The site on this target, an HTH cro/C1-type domain-containing protein from Alphaproteobacteria, poses a mixed chemical problem. Small and nonpolar side chains on its helices lie beside loops with exposed backbone and a lysine-rich tail. An antibody must cover the nonpolar surface while accommodating the polar groups around it.

Target sequence: MLPVQCRMARVALNLGVRDLAVAAKVSTQTISRFERGDELKPSTIAAIRTALESAGVELIPENGGGPGVRLKKP

Starting antibody Fv: VH: EVQLQQSGPELVKPGASVKMSCKASGYTFTYYDMHWVKQKPGQGLEWIGYINPYNGNTKYNEKFKGKATLTSDKSSSTAYMELSSLTSEDSAVYYCARGRLPQYWGQGTLVTVSA VL: DIVMTQSPATLSVTPGDRVSLSCRASQSLELRFHWYRQKSHESPRLLIKYALLLESGIPSRFSGSGSGSDFTLSINSVEPEDVGVYYCQNRFSWPLTFGSGTKLEIK

A model of the two together, with the target as the first chain:
Amino acid sequence: MLPVQCRMARVALNLGVRDLAVAAKVSTQTISRFERGDELKPSTIAAIRTALESAGVELIPENGGGPGVRLKKP
Amino acid sequence: EVQLQQSGPELVKPGASVKMSCKASGYTFTYYDMHWVKQKPGQGLEWIGYINPYNGNTKYNEKFKGKATLTSDKSSSTAYMELSSLTSEDSAVYYCARGRLPQYWGQGTLVTVSA
Amino acid sequence: DIVMTQSPATLSVTPGDRVSLSCRASQSLELRFHWYRQKSHESPRLLIKYALLLESGIPSRFSGSGSGSDFTLSINSVEPEDVGVYYCQNRFSWPLTFGSGTKLEIK
């Protein structure tokens, strides 16, 4: 998961940085650091990704196009 | 400001049909699905279905297939629901609602089916 | 269809009380679960989204917890304006389904 995908997913869900931090059980600083490109532990990135996916986001890899996100239905 | 203005109350006889409206303003009508929800007096909420105003595609709760018909008109930014073959079980308030959750709700249309 | 089971059906409290409302789903919803409140003669209003998160404009005395199939809405100090019926909602799979509601009353 790329920093830009985290920001895309958060906006698609209409979540602030603090909202995602609550859902992922990390600090708001952790989300801010990730989104600006700082290195995080793989386990921390996985926790953020799991929160986003549990809320209904599909992450689209760069392969065959630019990186993106899609909202699941319902 | 997002607003969903629903048509007024309806008093109808068993066996008839009724068509109600939900006029949308404050956003691009074709960008969001419009949901419909039933609430019988003093009871909970039941999801009826949605319409996609961009292409007219619908999805119905199986319970309401054959009972409810969802349509929309892009030019007037209005969604419609028609209920057919009315019985006393159809007496309820009917809401339109927009958004992913949904978070924006109309004021409701009361339908009373009485002999 | 996913069955949403709310308890209690009615909750009578004194202003200032801490209260908790329960909702259980017949299968895991992950975080695709929301809480609504309906005041008398009003439309439902979204309170808590994704099980955990306050909707904009909702007082901080409200909170949500849980994930999967067991969810709780809490009010840490009930105010008279909190009277109404609280509904939980499945948004994990079609059809969308709601619980039967918990009515919150002031003694």
């Amino acid at each position: 998961m790329l920093p830009v995908q985290c920001r895309m997913a958060r906006v698609a869900l209409n979540l602030g940085v603090r909202d995602l931090a609550v859902a992922a059980k990390v600090s708001t600083q952790t989300i801010s650091r990730f989104e600006r490109g700082d290195e995080l532990k793989p386990s921390t990135i996985a926790a953020i990704r799991t929160a986003l996916e549990s809320a209904g986001v599909e992450l689209i890899p760069e392969n065959g196009g630019g990186p993106g996100v899609r909202l699941k239905k319902p | 400001e997002v607003q969903l203005q629903q048509s007024g109350p309806e008093l109808v006889k068993p066996g008839a049909s009724v068509k109600m409206s939900c006029k949308a303003s404050g956003y691009t009508f074709t960008y969001y699905d419009m949901h419909w929800v039933k609430q019988k007096p003093g009871q909970g909420l039941e999801w009826i279905g949605y319409i996609n105003p961009y292409n007219g595609n619908t999805k119905y709760n199986e319970k309401f297939k054959g009972k409810a018909t969802l349509t929309s008109d892009k030019s007037s930014s209005t969604a419609y629901m028609e209920l057919s073959s009315l019985t006393s079980e159809d007496s309820a308030v009917y809401y339109c609602a927009r958004g992913r959750l949904p978070q924006y709700w109309g004021q409701g249309t009361l339908v009373t089916v009485s002999a | 269809d996913i069955v949403m089971t709310q308890s209690p059906a009615t909750l009578s409290v004194t202003p200032g009380d801490r209260v908790s409302l329960s909702c259980r789903a017949s299968q895991s919803l992950e975080l695709r679960f929301h809480w609504y409140r309906q005041k008398s003669h009003e439309s439902p209003r979204l309170l808590i989204k994704y099980a955990l998160l306050l909707e904009s404009g909702i007082p901080s005395r409200f909170s949500g917890s849980g994930s999967g199939s067991d969810f709780t809405l809490s009010i840490n100090s009930v105010e008279p304006e909190d009277v109404g019926v609280y509904y939980c909602q499945n948004r994990f799979s079609w059809p969308l389904t709601f619980g039967s509601g918990t009515k919150l009353e002031i003694k």

HC and LC mark the antibody's heavy and light chains, each numbered sequentially; residues without a prefix belong to the target. Every structure and outcome here is computed, and none has been confirmed by experiment. Each round makes swaps in the parent, the best design so far.

## Round 1: HC 50 and 100

What does HC Y50N + HC R100Y do? HC Y50 only grazes K73, while HC R100, in CDR-H3, rests on L71 and hydrogen-bonds to the K72 backbone.

Result: Computed binding goes down, and the parent stays. HC Y100 still covers L71 but loses the hydrogen bond, and HC N50 makes no lasting contact. LC R91 gains a bond to the P74 backbone, apparently too little to compensate.

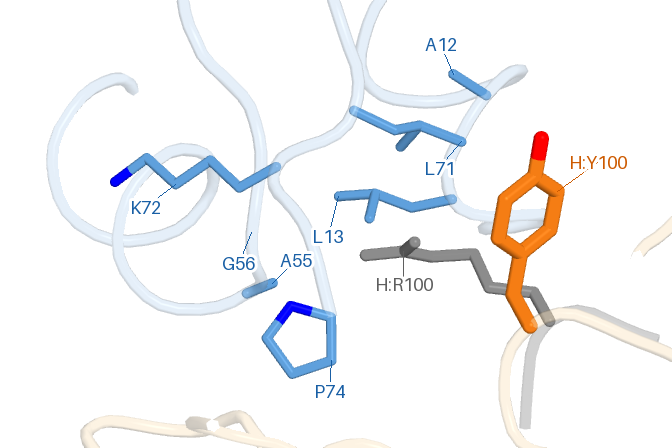
HC R100Y near L71 and K72, with the old side chain in gray, the new one in orange and target residues in blue. Throughout, dashed lines are the polar contacts of just the one model drawn; only those that persist from model to model count as bonds in the text.

## Round 2: HC 100 and LC 50

LC Y50, in CDR-L2, lies across L13, L15 and A55, and HC R100 holds L71 and the K72 backbone. How does HC R100K + LC Y50P fare?

Result: The variant is expected to be a much weaker binder. HC K100 keeps only L71, and LC P50 only A55. The pose shifts, pulling LC E30 and LC L31 off S54. Losing the aromatic cover and the backbone bonds probably outweighs new contacts with A55 and K73.

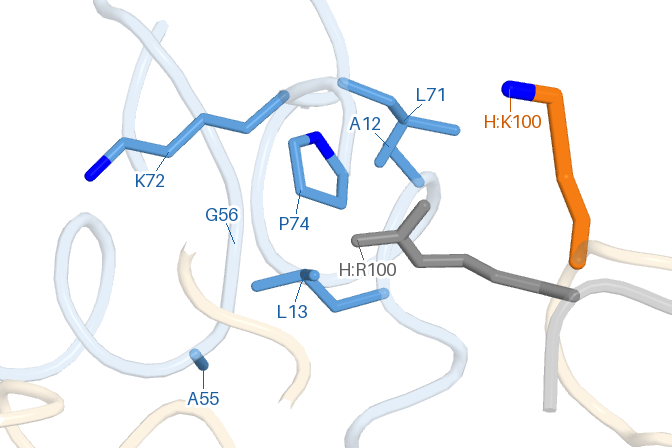
HC R100K, with L71 and K72 among the target residues shown.

## Round 3: LC 53 and 94

LC L53 sits against L15, D19 and V22, and LC W94, in CDR-L3, against P74. What follows from LC L53I + LC W94Y?

Result: Computed binding goes up, making this the new parent. LC I53 keeps the same partners, while LC Y94 touches K73 as well as P74. The smaller ring may fit the tail better, though either swap could be responsible.

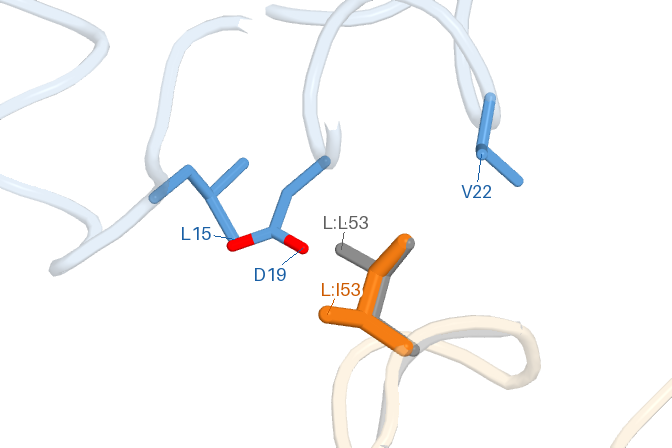
LC L53I beside L15, D19 and V22.

## Round 4: LC 32 and 92

LC R32, in CDR-L1, contacts A55 and G56, close to the like charge of K72. LC F92 brushes P74. What happens with LC R32L + LC F92D?

Result: Computed binding drops sharply, so neither swap is kept. LC L32 reaches only A55, and LC D92 remains marginal. LC R91 and LC L96 both leave P74, suggesting a loosened grip on the tail.

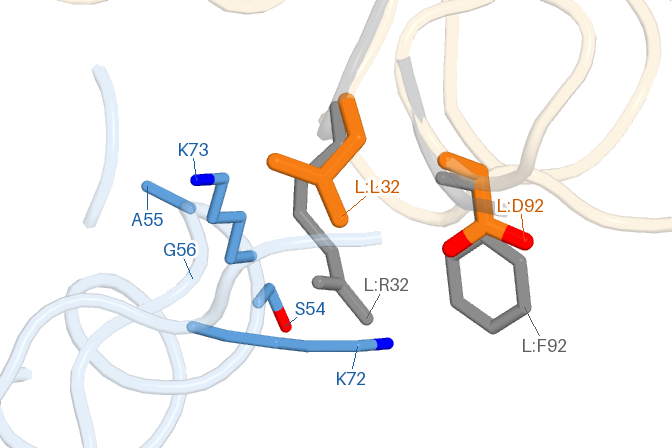
LC R32L + LC F92D, with S54, A55, G56, K72 and K73.

## Round 5: LC 32

What if LC R32Y alone puts an aromatic ring where arginine meets A55 and G56?

Result: A far weaker binder is expected, and the parent stands. The model cannot place this variant reliably, so no new contacts can be read. A rigid ring may be a poor substitute for arginine's flexible reach.

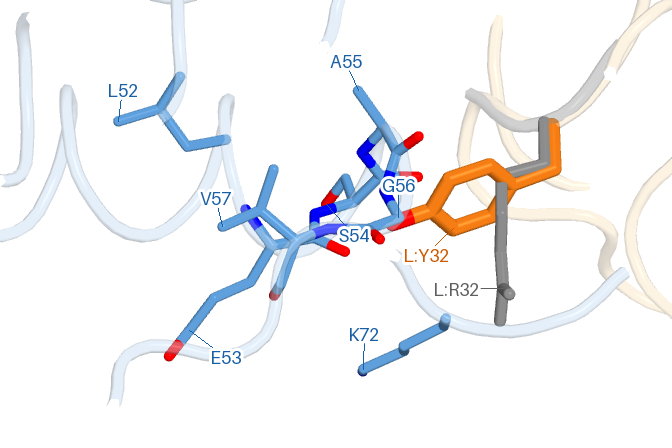
LC R32Y laid onto the parent's pose, near S54, A55, G56 and K72.

## Round 6: LC 92

LC F92 has only a glancing contact with P74. How does LC F92H, a more polar ring, compare?

Result: Computed binding falls, and the swap is dropped. LC H92 is just as peripheral, but LC L96 loses P74, while LC R32 gains a hydrogen bond to the S54 backbone. The effect seems indirect, perhaps through the shape of CDR-L3.

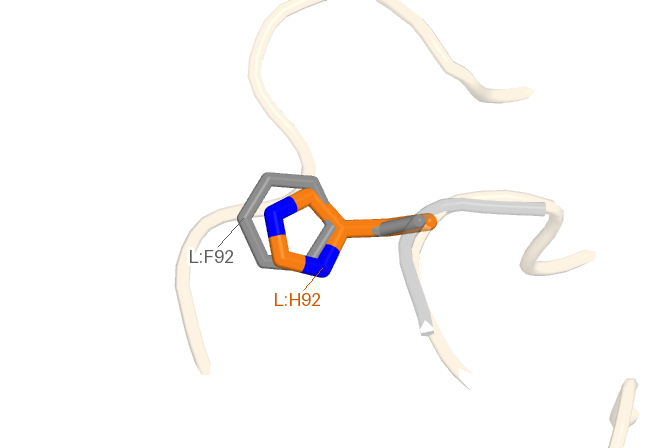
LC F92H, with no target residue near enough to draw.

## Round 7: LC 32

LC R32 lies on A55 and G56, with positive K72 nearby. What does reversing its charge with LC R32D do?

Result: This variant is expected to bind far more weakly and is set aside. No dependable pose emerges. Arginine's length and hydrogen-bond donors may matter more than any repulsion from K72.

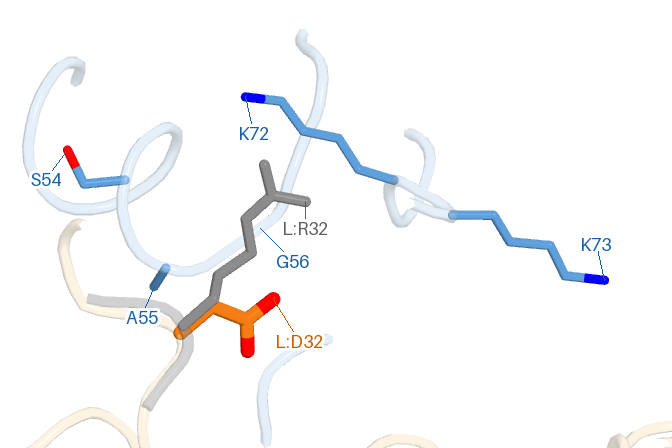
LC R32D near A55, G56, K72 and K73.

## Round 8: LC 32 and 91

LC R32 covers A55 and G56, and LC R91 leans on P74. How does LC R32G + LC R91Y perform?

Result: Computed binding goes down steeply, leaving the parent in place. LC Y91 keeps the P74 contact, but LC G32 merely skims S54. The missing arginine at LC 32 is the likelier cause, given the single swaps there.

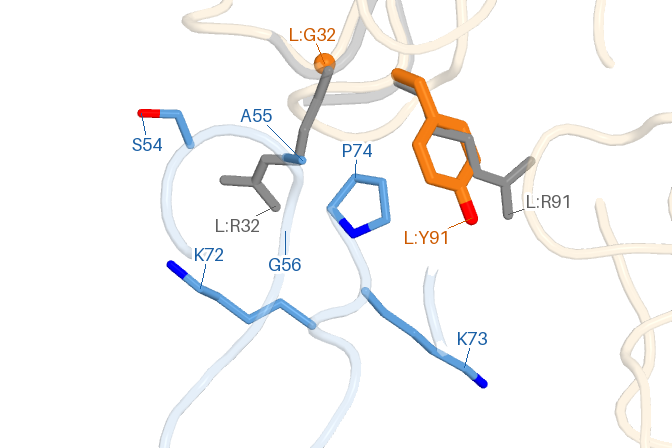
LC R32G + LC R91Y, with A55, G56 and P74 among the residues drawn.

## Round 9: HC 33 and LC 53

HC D33, in CDR-H1, forms a salt bridge with K73, and LC I53 meets L15, D19 and V22. Both side chains grow in HC D33E + LC I53F; with what effect?

Result: The pair is expected to make a weaker binder and is discarded. HC E33 preserves the bridge, and HC Y50 gains a hydrogen bond to K73. LC F53 trades V22 for A23, however, and LC Y50 loses L15. The bulkier ring may crowd its neighbour, although HC E33 could also contribute.

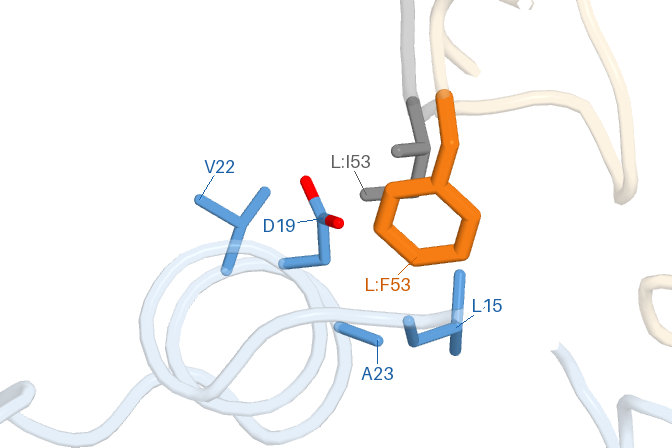
LC I53F beside L15, D19, V22 and A23.

## Round 10: LC 53 and 93

What comes of LC I53P + LC S93N? LC I53 nestles against L15, D19 and V22, while LC S93 hardly reaches P74.

Result: Computed binding goes down by a large margin, and the parent holds. LC P53 loses V22, LC N93 stays peripheral, and LC L31 picks up A55. Proline's short reach and constrained backbone are plausible causes, but it is not tested alone.

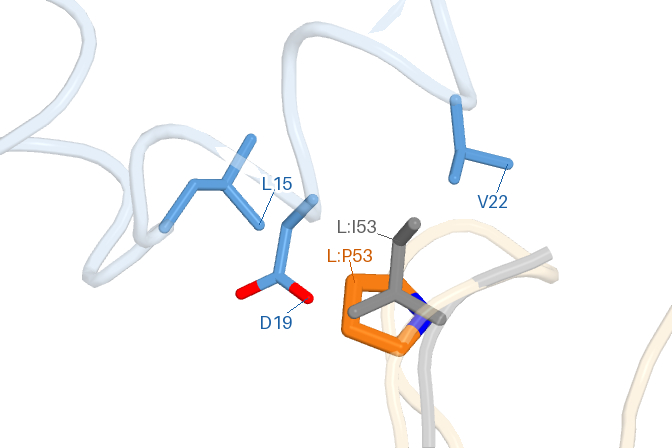
LC I53P next to L15, D19 and V22.

## Round 11: LC 30 and 54

LC E30 rests on S54, and LC L54 has no persistent target contact. What does LC E30K + LC L54P change?

Result: A stronger binder is expected, and it becomes the parent. LC K30 still touches S54, LC P54 makes no lasting contact, and LC R32 gains a hydrogen bond to the P74 backbone. Lysine may suit the nearby acidic E53, though no salt bridge appears, or proline may steady CDR-L2.

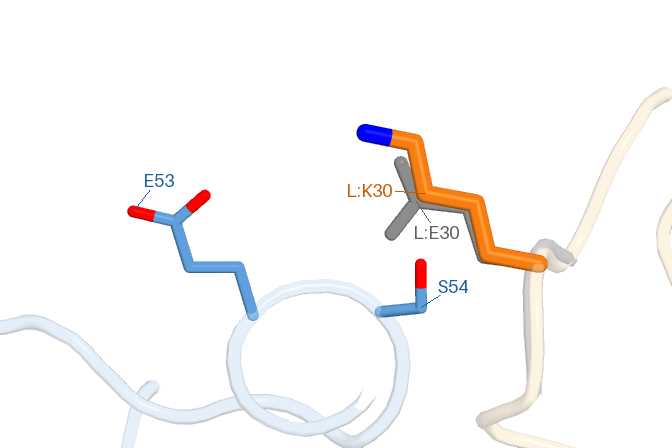
LC E30K near E53 and S54.

## Round 12: HC 99

HC G99, in CDR-H3, makes no regular contact with the target. What happens when HC G99L gives it a side chain?

Result: Computed binding rises, and the swap is carried forward. HC L99 makes no steady contact either, but HC L101 now meets N14, LC K49 gains a hydrogen bond to N14, and LC Y50 bonds to the L13 backbone. LC R91 slips away from P74. Leucine probably shapes the loop so that other residues fit better.

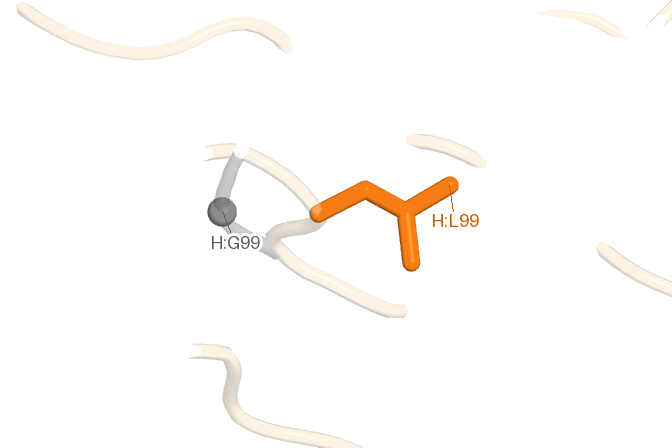
HC G99L, with no target residue within drawing range.

## Round 13: LC 31 and 52

LC L31 lies against S54 and shares a backbone-to-backbone hydrogen bond with it, while LC L52 touches A23. How does LC L31F + LC L52E fare?

Result: The design is expected to be a much weaker binder, so the parent remains. LC F31 keeps the S54 contacts, and LC E52 exchanges A23 for a salt bridge with K25. Meanwhile LC I53 loses V22, and LC R32 loses a bond to the K73 backbone. An exposed ion pair may not repay that disruption, whichever swap causes it.

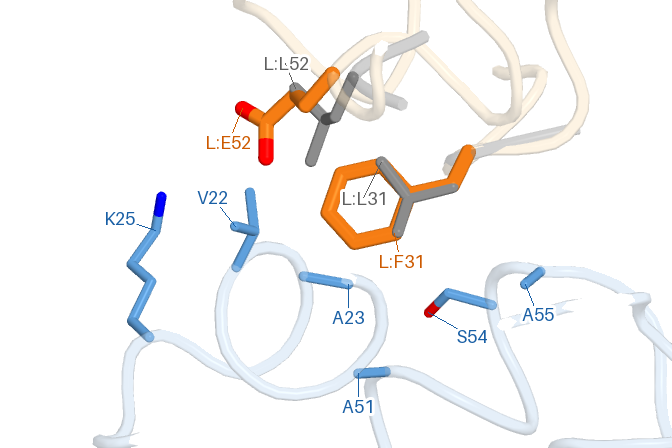
LC L31F + LC L52E, with V22, A23, K25 and S54 among the residues drawn.

## Round 14: HC 33

HC D33 pairs with the charge of K73. What does the neutral replacement HC D33T do?

Result: Computed binding declines, and aspartate is retained. HC T33 has no lasting contact, and LC Y94 also loses K73. The salt bridge likely holds the lysine where the tyrosine can meet it.

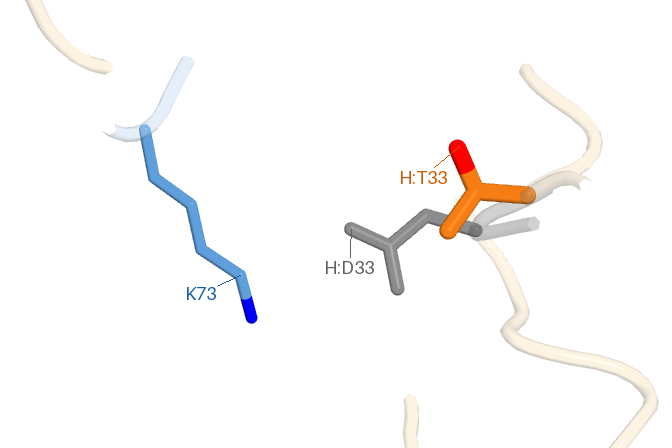
HC D33T near K73.

## Round 15: LC 91 and 92

LC R91 and LC F92 now both just brush P74. What is the effect of LC R91K + LC F92I?

Result: Computed binding is essentially unchanged, and the parent is kept. LC K91 contacts P74 and hydrogen-bonds to its backbone, while LC I92 grazes K73 and P74. The contacts do not explain why the added bond brings no gain.

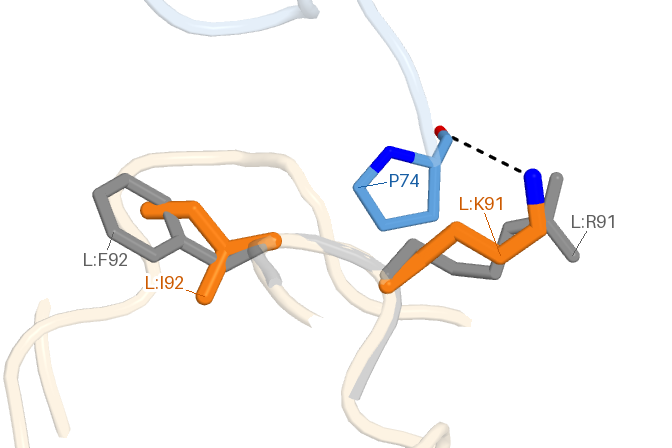
LC R91K + LC F92I near P74.

## What this target wants

The best design comes from round 12 and carries HC G99L + LC E30K + LC L53I + LC L54P + LC W94Y. Its interface is modelled with confidence, and it is expected to be a much stronger binder than the start.

Final sequence: VH: EVQLQQSGPELVKPGASVKMSCKASGYTFTYYDMHWVKQKPGQGLEWIGYINPYNGNTKYNEKFKGKATLTSDKSSSTAYMELSSLTSEDSAVYYCARLRLPQYWGQGTLVTVSA VL: DIVMTQSPATLSVTPGDRVSLSCRASQSLKLRFHWYRQKSHESPRLLIKYALIPESGIPSRFSGSGSGSDFTLSINSVEPEDVGVYYCQNRFSYPLTFGSGTKLEIK

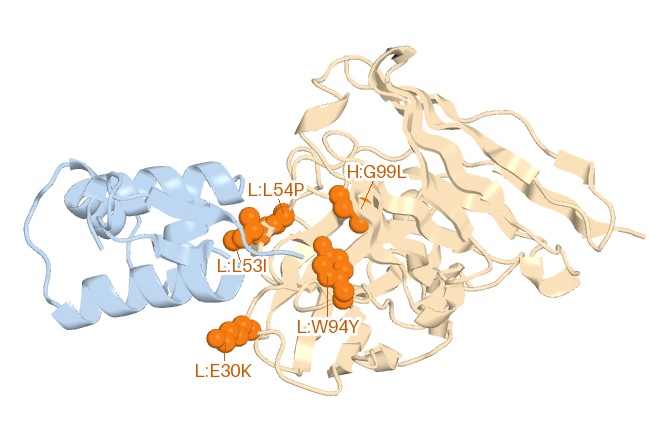
The final complex, with the target in pale blue, the antibody in pale orange and side chains changed from the start as orange spheres.

At the target's tail, the predictions favor arginine at LC 32, spanning A55, G56 and K72 and bonding to the K73 and P74 backbone. They also favor an acid at HC 33 for K73 and, less conclusively, arginine at HC 100 for L71 and the K72 backbone. LC Y94 and LC L96 cover P74, and a nonpolar residue seems preferred at LC 92.

Across the helices, they favor an aromatic LC Y50 over L13, L15 and A55, with medium aliphatic side chains at LC 31, 52 and 53 against S54, A23 and V22, though this evidence comes from paired swaps. Leucine at HC 99 appears to help indirectly, supporting contacts around N14.

The predictions argue against replacing LC R32, neutralizing HC D33, or putting proline at LC 50 or 53. They also caution against giving up nonpolar packing for a new salt bridge.